Researcher: The target is the HicB-like antitoxin of toxin-antitoxin system domain-containing protein from Lactobacillaceae.

Target sequence: MQAQMVTYPVILHPDNGEYNVEIPDINNDTWIRGTSAAQALILAKEVIGKTLAGLSELPPATPTNQLPVSDQDIQHLVTVDLSAFRLVEPAE

Starting minibinder: SLPRFMPEALYRLLKRILREDYGDVIDRLAIGDSAIIVPDVEWEGEVYEVTFALTMMPAPGSSDPRARQLEYFIFFRRLSPAERAARQ

Structure prediction before any mutation:
């Protein structure tokens, strides 16, 4: 099994001591919001992996210098191994 | 098709679900990580799986050594047509 590493920007938007999490290149079917920046990044990796692992064609990643962000936003590049999200449905 | 950010009305609903339907669970959480999954939340004609990712920790900087702080994230995933059909 070959690893398939992809990298996408993630933006944390602070809002009253909480964070809205945006993944600019992946805007389908999910929202992430809560109280911890560290957990936001963990959940963002899950969203990237689950959304993209089933696609035959991956969206291009937006370069970080092209992101429309405010001074309060926090940008991260996150790397995800998509092969980890193509697991066989186990009987667990 | 989804708005850029979770609508405030939906966020308030989800926080109310957490407080009202799972408050006893939250009051009994051990220090550490856990999750609550609500498999079929309907919102504006779509069906979602909602996960509350919870972390209970000691409250840092508190003068009370029994003080605790709950951190949480809400992860919201729209169900595909096949997933909706399988859960009917």
């Amino acid at each position: 099994m070959q690893a398939q590493m992809v990298t996408y920007p993630v933006i944390l938007h602070p809002d009253n001591g909480e964070y809205n999490v945006e993944i600019p290149d992946i805007n389908n079917d999910t929202w992430i919001r809560g109280t911890s920046a560290a957990q936001a990044l963990i959940l963002a990796k899950e969203v990237i992996g689950k959304t993209l692992a089933g696609l035959s064609e991956l969206p291009p990643a937006t370069p970080t210098n092209q992101l429309p962000v405010s001074d309060q936003d926090i940008q991260h590049l996150v790397t995800v191994d998509l092969s980890a999200f193509r697991l066989v449905e186990p009987a667990e | 098709s989804l708005p850029r950010f979770m609508p405030e009305a939906l966020y308030r609903l989800l926080k109310r679900i957490l407080r009202e339907d799972y408050g006893d669970v939250i009051d009994r959480l051990a220090i550490g990580d856990s999750a609550i999954i609500v498999p079929d939340v309907e919102w504006e004609g779509e069906v979602y799986e909602v996960t509350f990712a919870l972390t209970m920790m000691p409250a840092p900087g508190s003068s009370d050594p029994r003080a605790r702080q709950l951190e949480y994230f809400i992860f919201f995933r729209r169900l595909s047509p096949a997933e909706r059909a399988a859960r009917q």

Modeller: All structures and binding changes here come from computed predictions for each variant, not from measurements.

Researcher: Is binding preserved, improved or reduced following E8D, in the binder's first helix?

Modeller: Preserved, by prediction. E8 forms a salt bridge with target R33 while lying near the like-charged target D15. The shorter aspartate loses the bridge and stays near D15, while binder T55 gains a hydrogen bond to target Q39. The start remains the parent sequence, which only an improvement replaces.

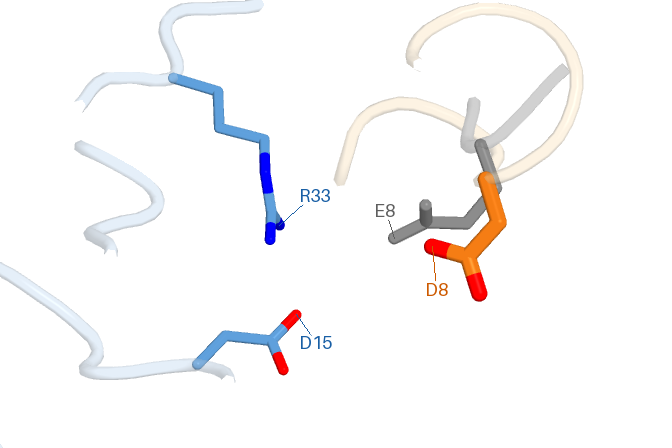
E8D, with the old side chain in gray, the new in orange, and target D15 and R33 in blue. Throughout, dashed lines are the polar contacts of just the one model drawn; some don't hold up in repeat predictions, and the text doesn't count them.

Researcher: Does R4V, in the binder's opening loop, weaken or strengthen binding?

Modeller: Neither; predicted binding is steady. Valine rests against target E22 where arginine makes a salt bridge, so that charge pair seems dispensable.

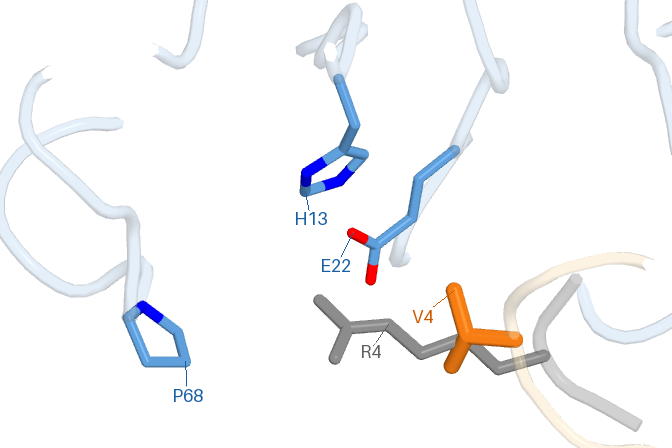
R4V with target H13, E22 and P68.

Researcher: Would swapping the parent sequence for the L2F variant improve our hit?

Modeller: No, it is modelled as a lateral change. Both loop side chains touch target D29, T30 and W31. The ring also reaches target N28, and binder R4 gains a hydrogen bond to the backbone of target P68, without evident benefit.

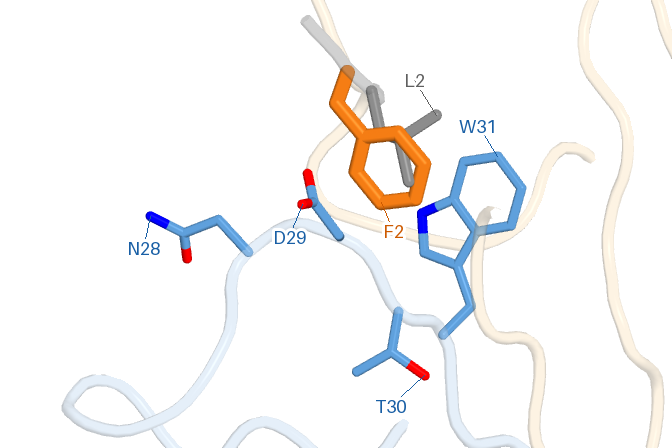
L2F with target N28, D29, T30 and W31, the old binder overlaid on the new pose.

Researcher: Is the F5S version a better binder than the parent sequence?

Modeller: No, it is predicted to be poorer. From the same loop, F5 lies against target H13 and N20. The pose with serine is uncertain, but a small polar group probably cannot replace the ring's broad contact.

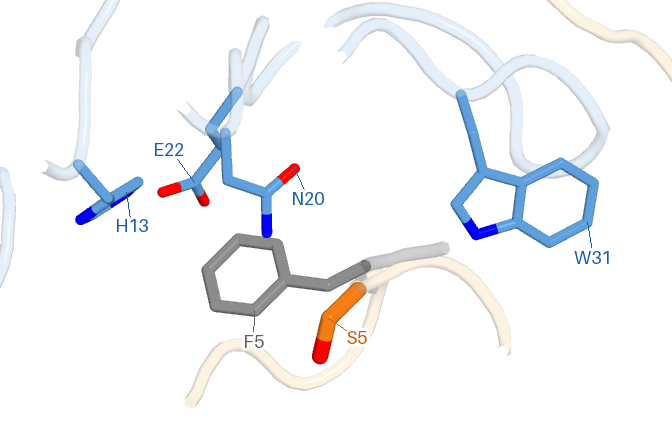
F5S with target H13, N20, E22 and W31.

Researcher: Is binding preserved, improved or reduced following F75L, in the binder's fourth strand?

Modeller: Improved in the prediction, so F75L is carried forward. F75 touches target T30, I32 and V47, whereas leucine keeps only T30. Meanwhile binder T55 gains a hydrogen bond to target Q39, and binder F73 reaches target V21. This strand pairs with a target strand, and less bulk may help it settle.

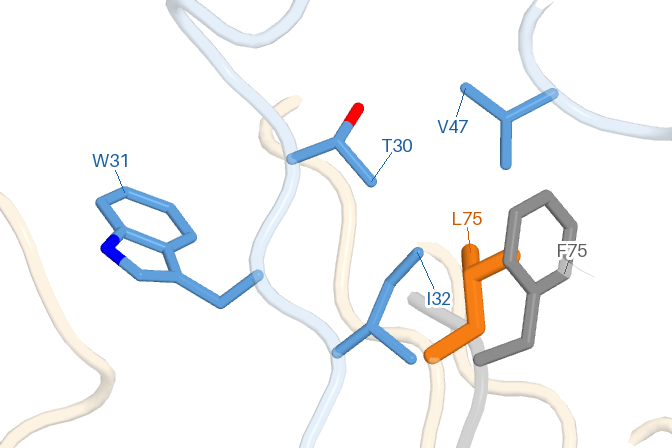
F75L with target T30, W31, I32 and V47.

Researcher: Does Y72F, on that binder strand, weaken or strengthen binding?

Modeller: Neither; computed binding holds. Removing the hydroxyl costs a hydrogen bond to target E18, but the packing and backbone bonds with target T35 persist, and binder M6 picks up target R33.

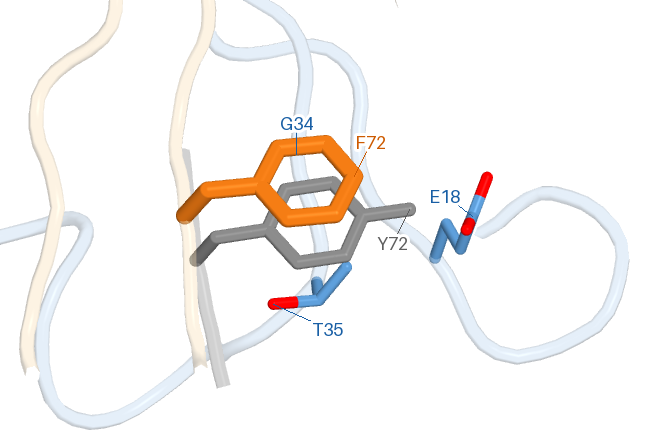
Y72F with target E18, G34 and T35.

Researcher: Would taking Y11N, in the first helix, improve our hit?

Modeller: No, it is a predicted setback. Y11 lies against target E18 and R33 and hydrogen-bonds to E18. Asparagine keeps only the R33 contact, and binder E8 loses its salt bridge to that arginine. The amide is probably too short to span both residues.

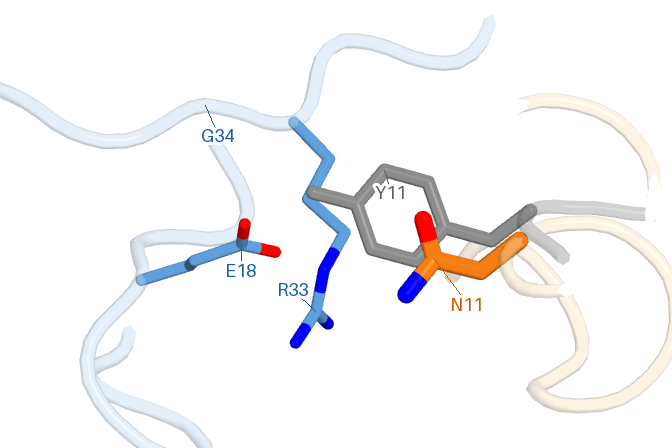
Y11N with target E18, R33 and G34.

Researcher: Is the F73V version a better binder than the parent sequence?

Modeller: Yes, it is predicted to be far better, and becomes the parent sequence. From the fourth strand, F73 touches target V21, I32, R33, G34, S36, Q39, A40 and L43. Valine keeps just S36 and the helical Q39, A40 and L43. Binder L75 now reaches target V47 and binder M6 meets target R33, though binder E71 loses a hydrogen bond to target S36 and binder R77 nears the like-charged target K50. The ring may be crowding a site better suited to compact, strand-favoring valine.

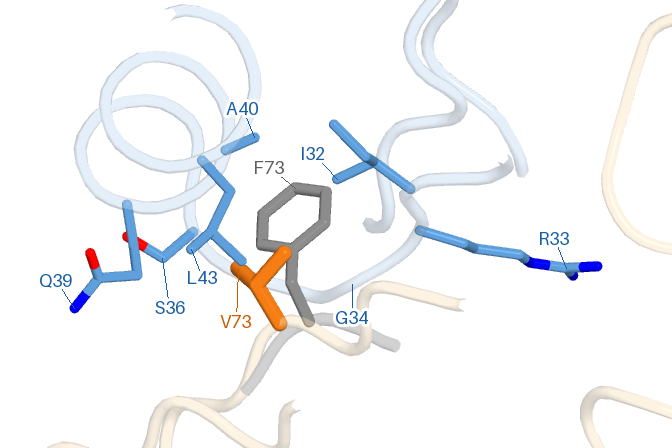
F73V with target I32, R33, G34, S36, Q39, A40 and L43.

Researcher: Is binding preserved, improved or reduced following F76V, further along the strand?

Modeller: Predicted binding improves, and F76V is kept. Both residues touch target W31 and pair with its backbone. With valine, binder Y48 also reaches W31, perhaps using the room the ring leaves. Binder R77 is no longer close to target K50, while binder M6 loses target R33.

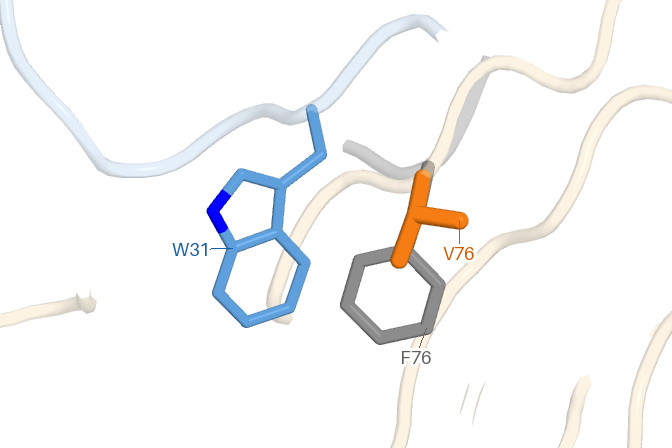
F76V with target W31.

Researcher: Does M6I, in the opening loop, weaken or strengthen binding?

Modeller: Neither, according to the model. Isoleucine retains methionine's hydrophobic contact with target W31 and adds target R33. Binder K15 gains a salt bridge to target E18, while binder F5 loses a backbone hydrogen bond to W31.

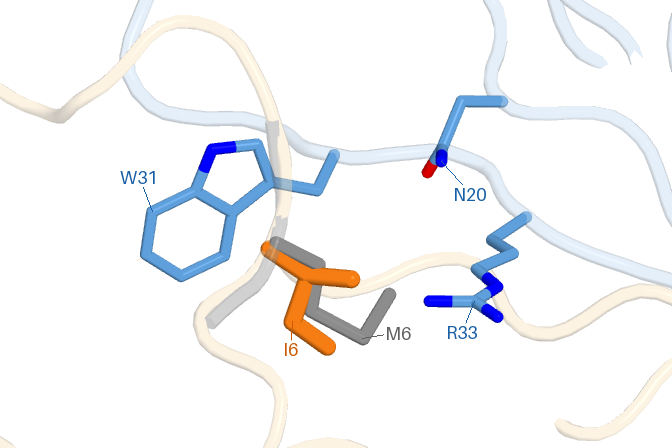
M6I with target N20, W31 and R33.

Researcher: Would swapping the parent sequence for the V73F variant improve our hit?

Modeller: No, this step is a computed setback. The restored ring regains target I32, R33, G34 and S36, but binder L75 loses target V47. That fits the idea that bulk at 73 disturbs neighboring packing despite touching more of the target.

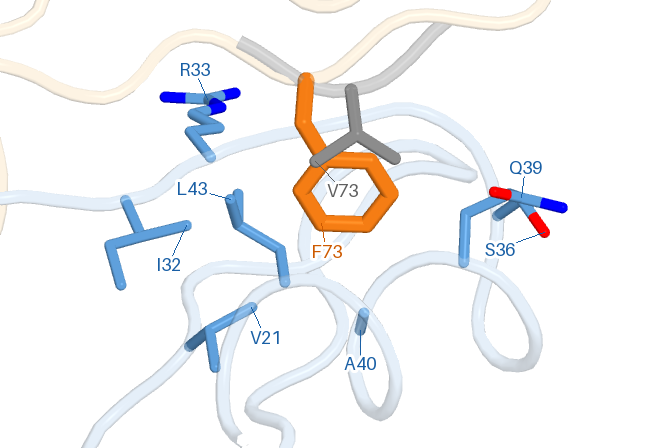
V73F with target V21, I32, R33, S36, Q39, A40 and L43.

Researcher: Is the M6R version a better binder than the parent sequence?

Modeller: No, it is expected to bind more poorly. Methionine rests on target W31, whereas arginine finds no stable partner. Binder L2 loses target D29 and W31, and binder P3 loses its backbone bond to W31. Binder F5 and Y11 now touch W31 and binder K15 pairs with target E18, but apparently these do not compensate. The charge likely unsettles the loop around the tryptophan.

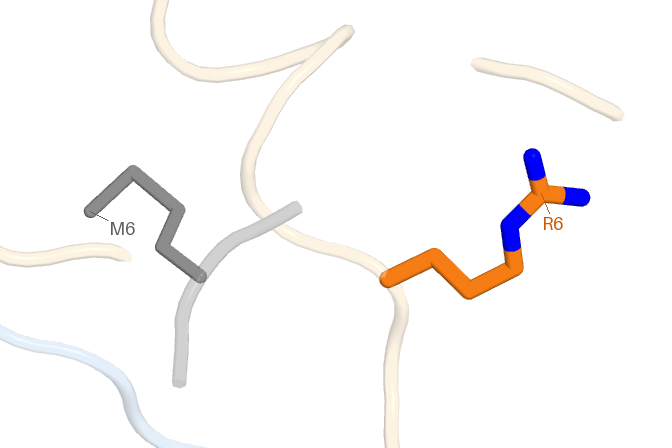
M6R, with the old binder overlaid on the new pose and no target residue near enough to draw.

Researcher: Is binding preserved, improved or reduced following R4K?

Modeller: Preserved, as modelled. Lysine keeps the positive charge and the salt bridge with target E22, and also leans against it. Binder A53 gains contact with target Q39.

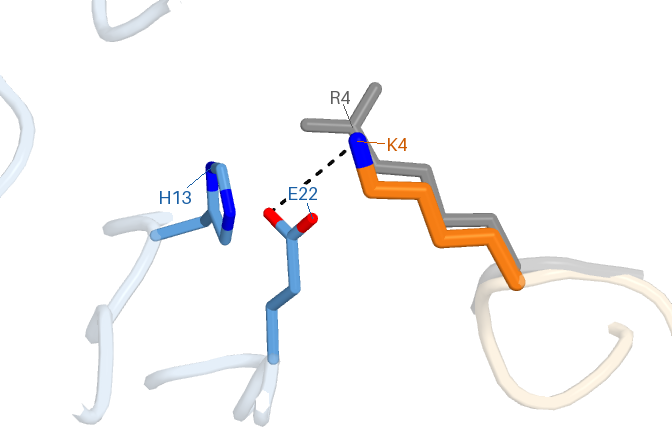
R4K with target H13 and E22.

Researcher: On the current parent sequence, does Y72F weaken or strengthen binding?

Modeller: Neither; the prediction is again steady. The hydrogen bond to target E18 goes and the contacts with target T35 stay. A new salt bridge from binder K15 to E18 may offset the loss.

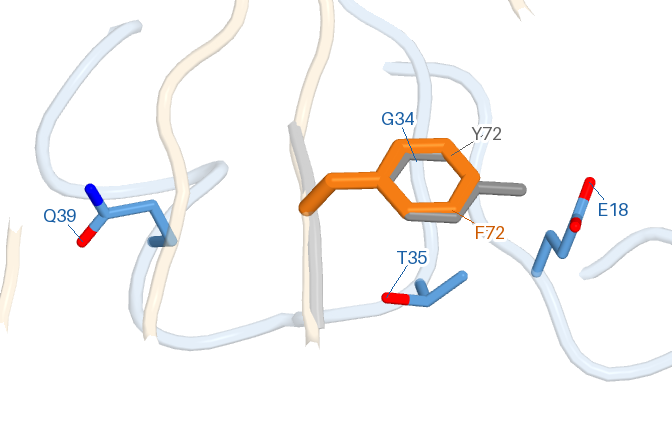
Y72F with target E18, G34, T35 and Q39.

Researcher: Would taking Y72I improve our hit?

Modeller: No, it is a lateral step in the prediction. Isoleucine loses both the bond to target E18 and the packing against target T35, yet keeps the backbone bonds to T35. Binder A53 and V73 gain target Q39 and G34, respectively. The backbone seems to matter more than the ring here.

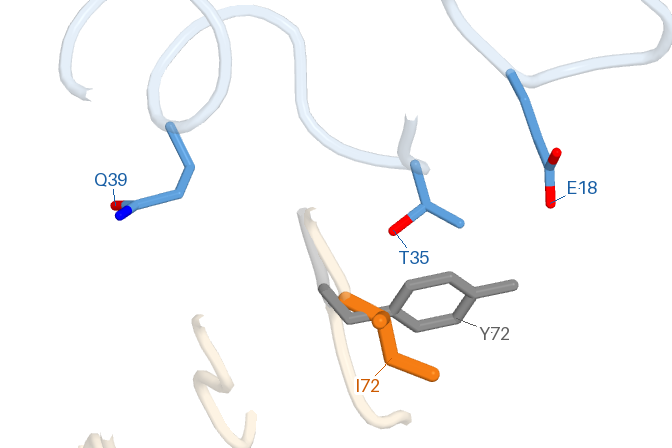
Y72I with target E18, T35 and Q39.

Researcher: Is the S1G version a better binder than the parent sequence?

Modeller: No, they are predicted to be on par. Neither residue at the binder's N-terminus makes lasting contact with the target.

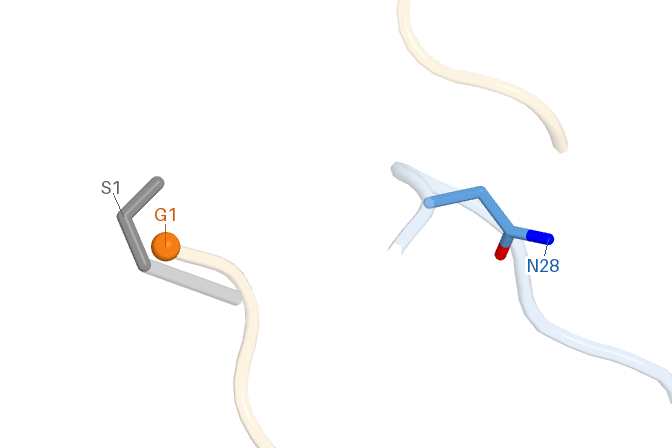
S1G with target N28.

Researcher: Is binding preserved, improved or reduced following S34T, in the binder's first strand?

Modeller: Predicted binding is preserved. Neither serine nor threonine engages the target consistently, so the extra methyl probably has little to affect.

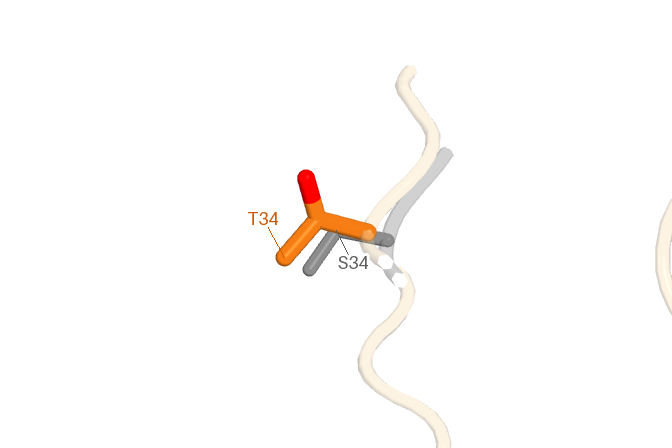
S34T, with no target residue near enough to draw.

Researcher: Does T55L, in the binder's third strand, weaken or strengthen binding?

Modeller: Neither; modelled binding is steady. Threonine hydrogen-bonds to target Q39, which leucine only grazes. That bond appears optional.

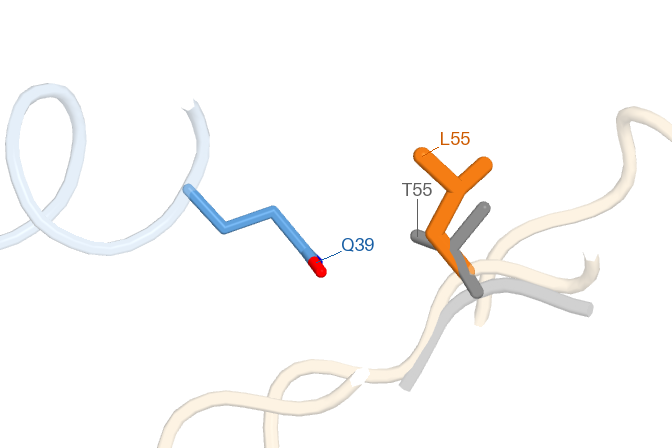
T55L with target Q39.

Researcher: Which design is best overall?

Modeller: The one carrying F73V, F75L and F76V, predicted to bind far better than the start, with a confidently modelled interface.

Final sequence: SLPRFMPEALYRLLKRILREDYGDVIDRLAIGDSAIIVPDVEWEGEVYEVTFALTMMPAPGSSDPRARQLEYVILVRRLSPAERAARQ

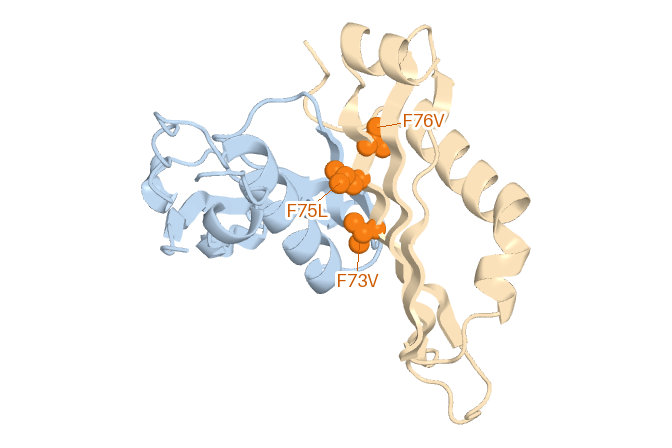
The final complex, with the target in pale blue, the binder in pale orange and side chains differing from the start as orange spheres.

Researcher: What does this target want from a binder?

Modeller: The predictions favor a binder strand whose residues 72, 74, 76 and 78 pair with the backbone of target T35, R33, W31 and D29. Along it, they prefer moderate hydrophobic side chains to phenylalanine: valine at 73 against the target helix, leucine at 75 toward target I32 and V47, and valine at 76 beside target W31.

They also favor a binder loop gathered around W31, with hydrophobic methionine or isoleucine at 6, together with phenylalanine at 5 against target H13 and N20 and a helical tyrosine at 11 spanning target E18 and R33. Binder positions 1, 2, 4, 8, 34, 55 and 72 tolerate the changes tried, even where a salt bridge or side-chain hydrogen bond is lost. The predictions argue against small polar residues at 5 and 11, arginine at 6, and phenylalanine at 75, 76 and especially 73.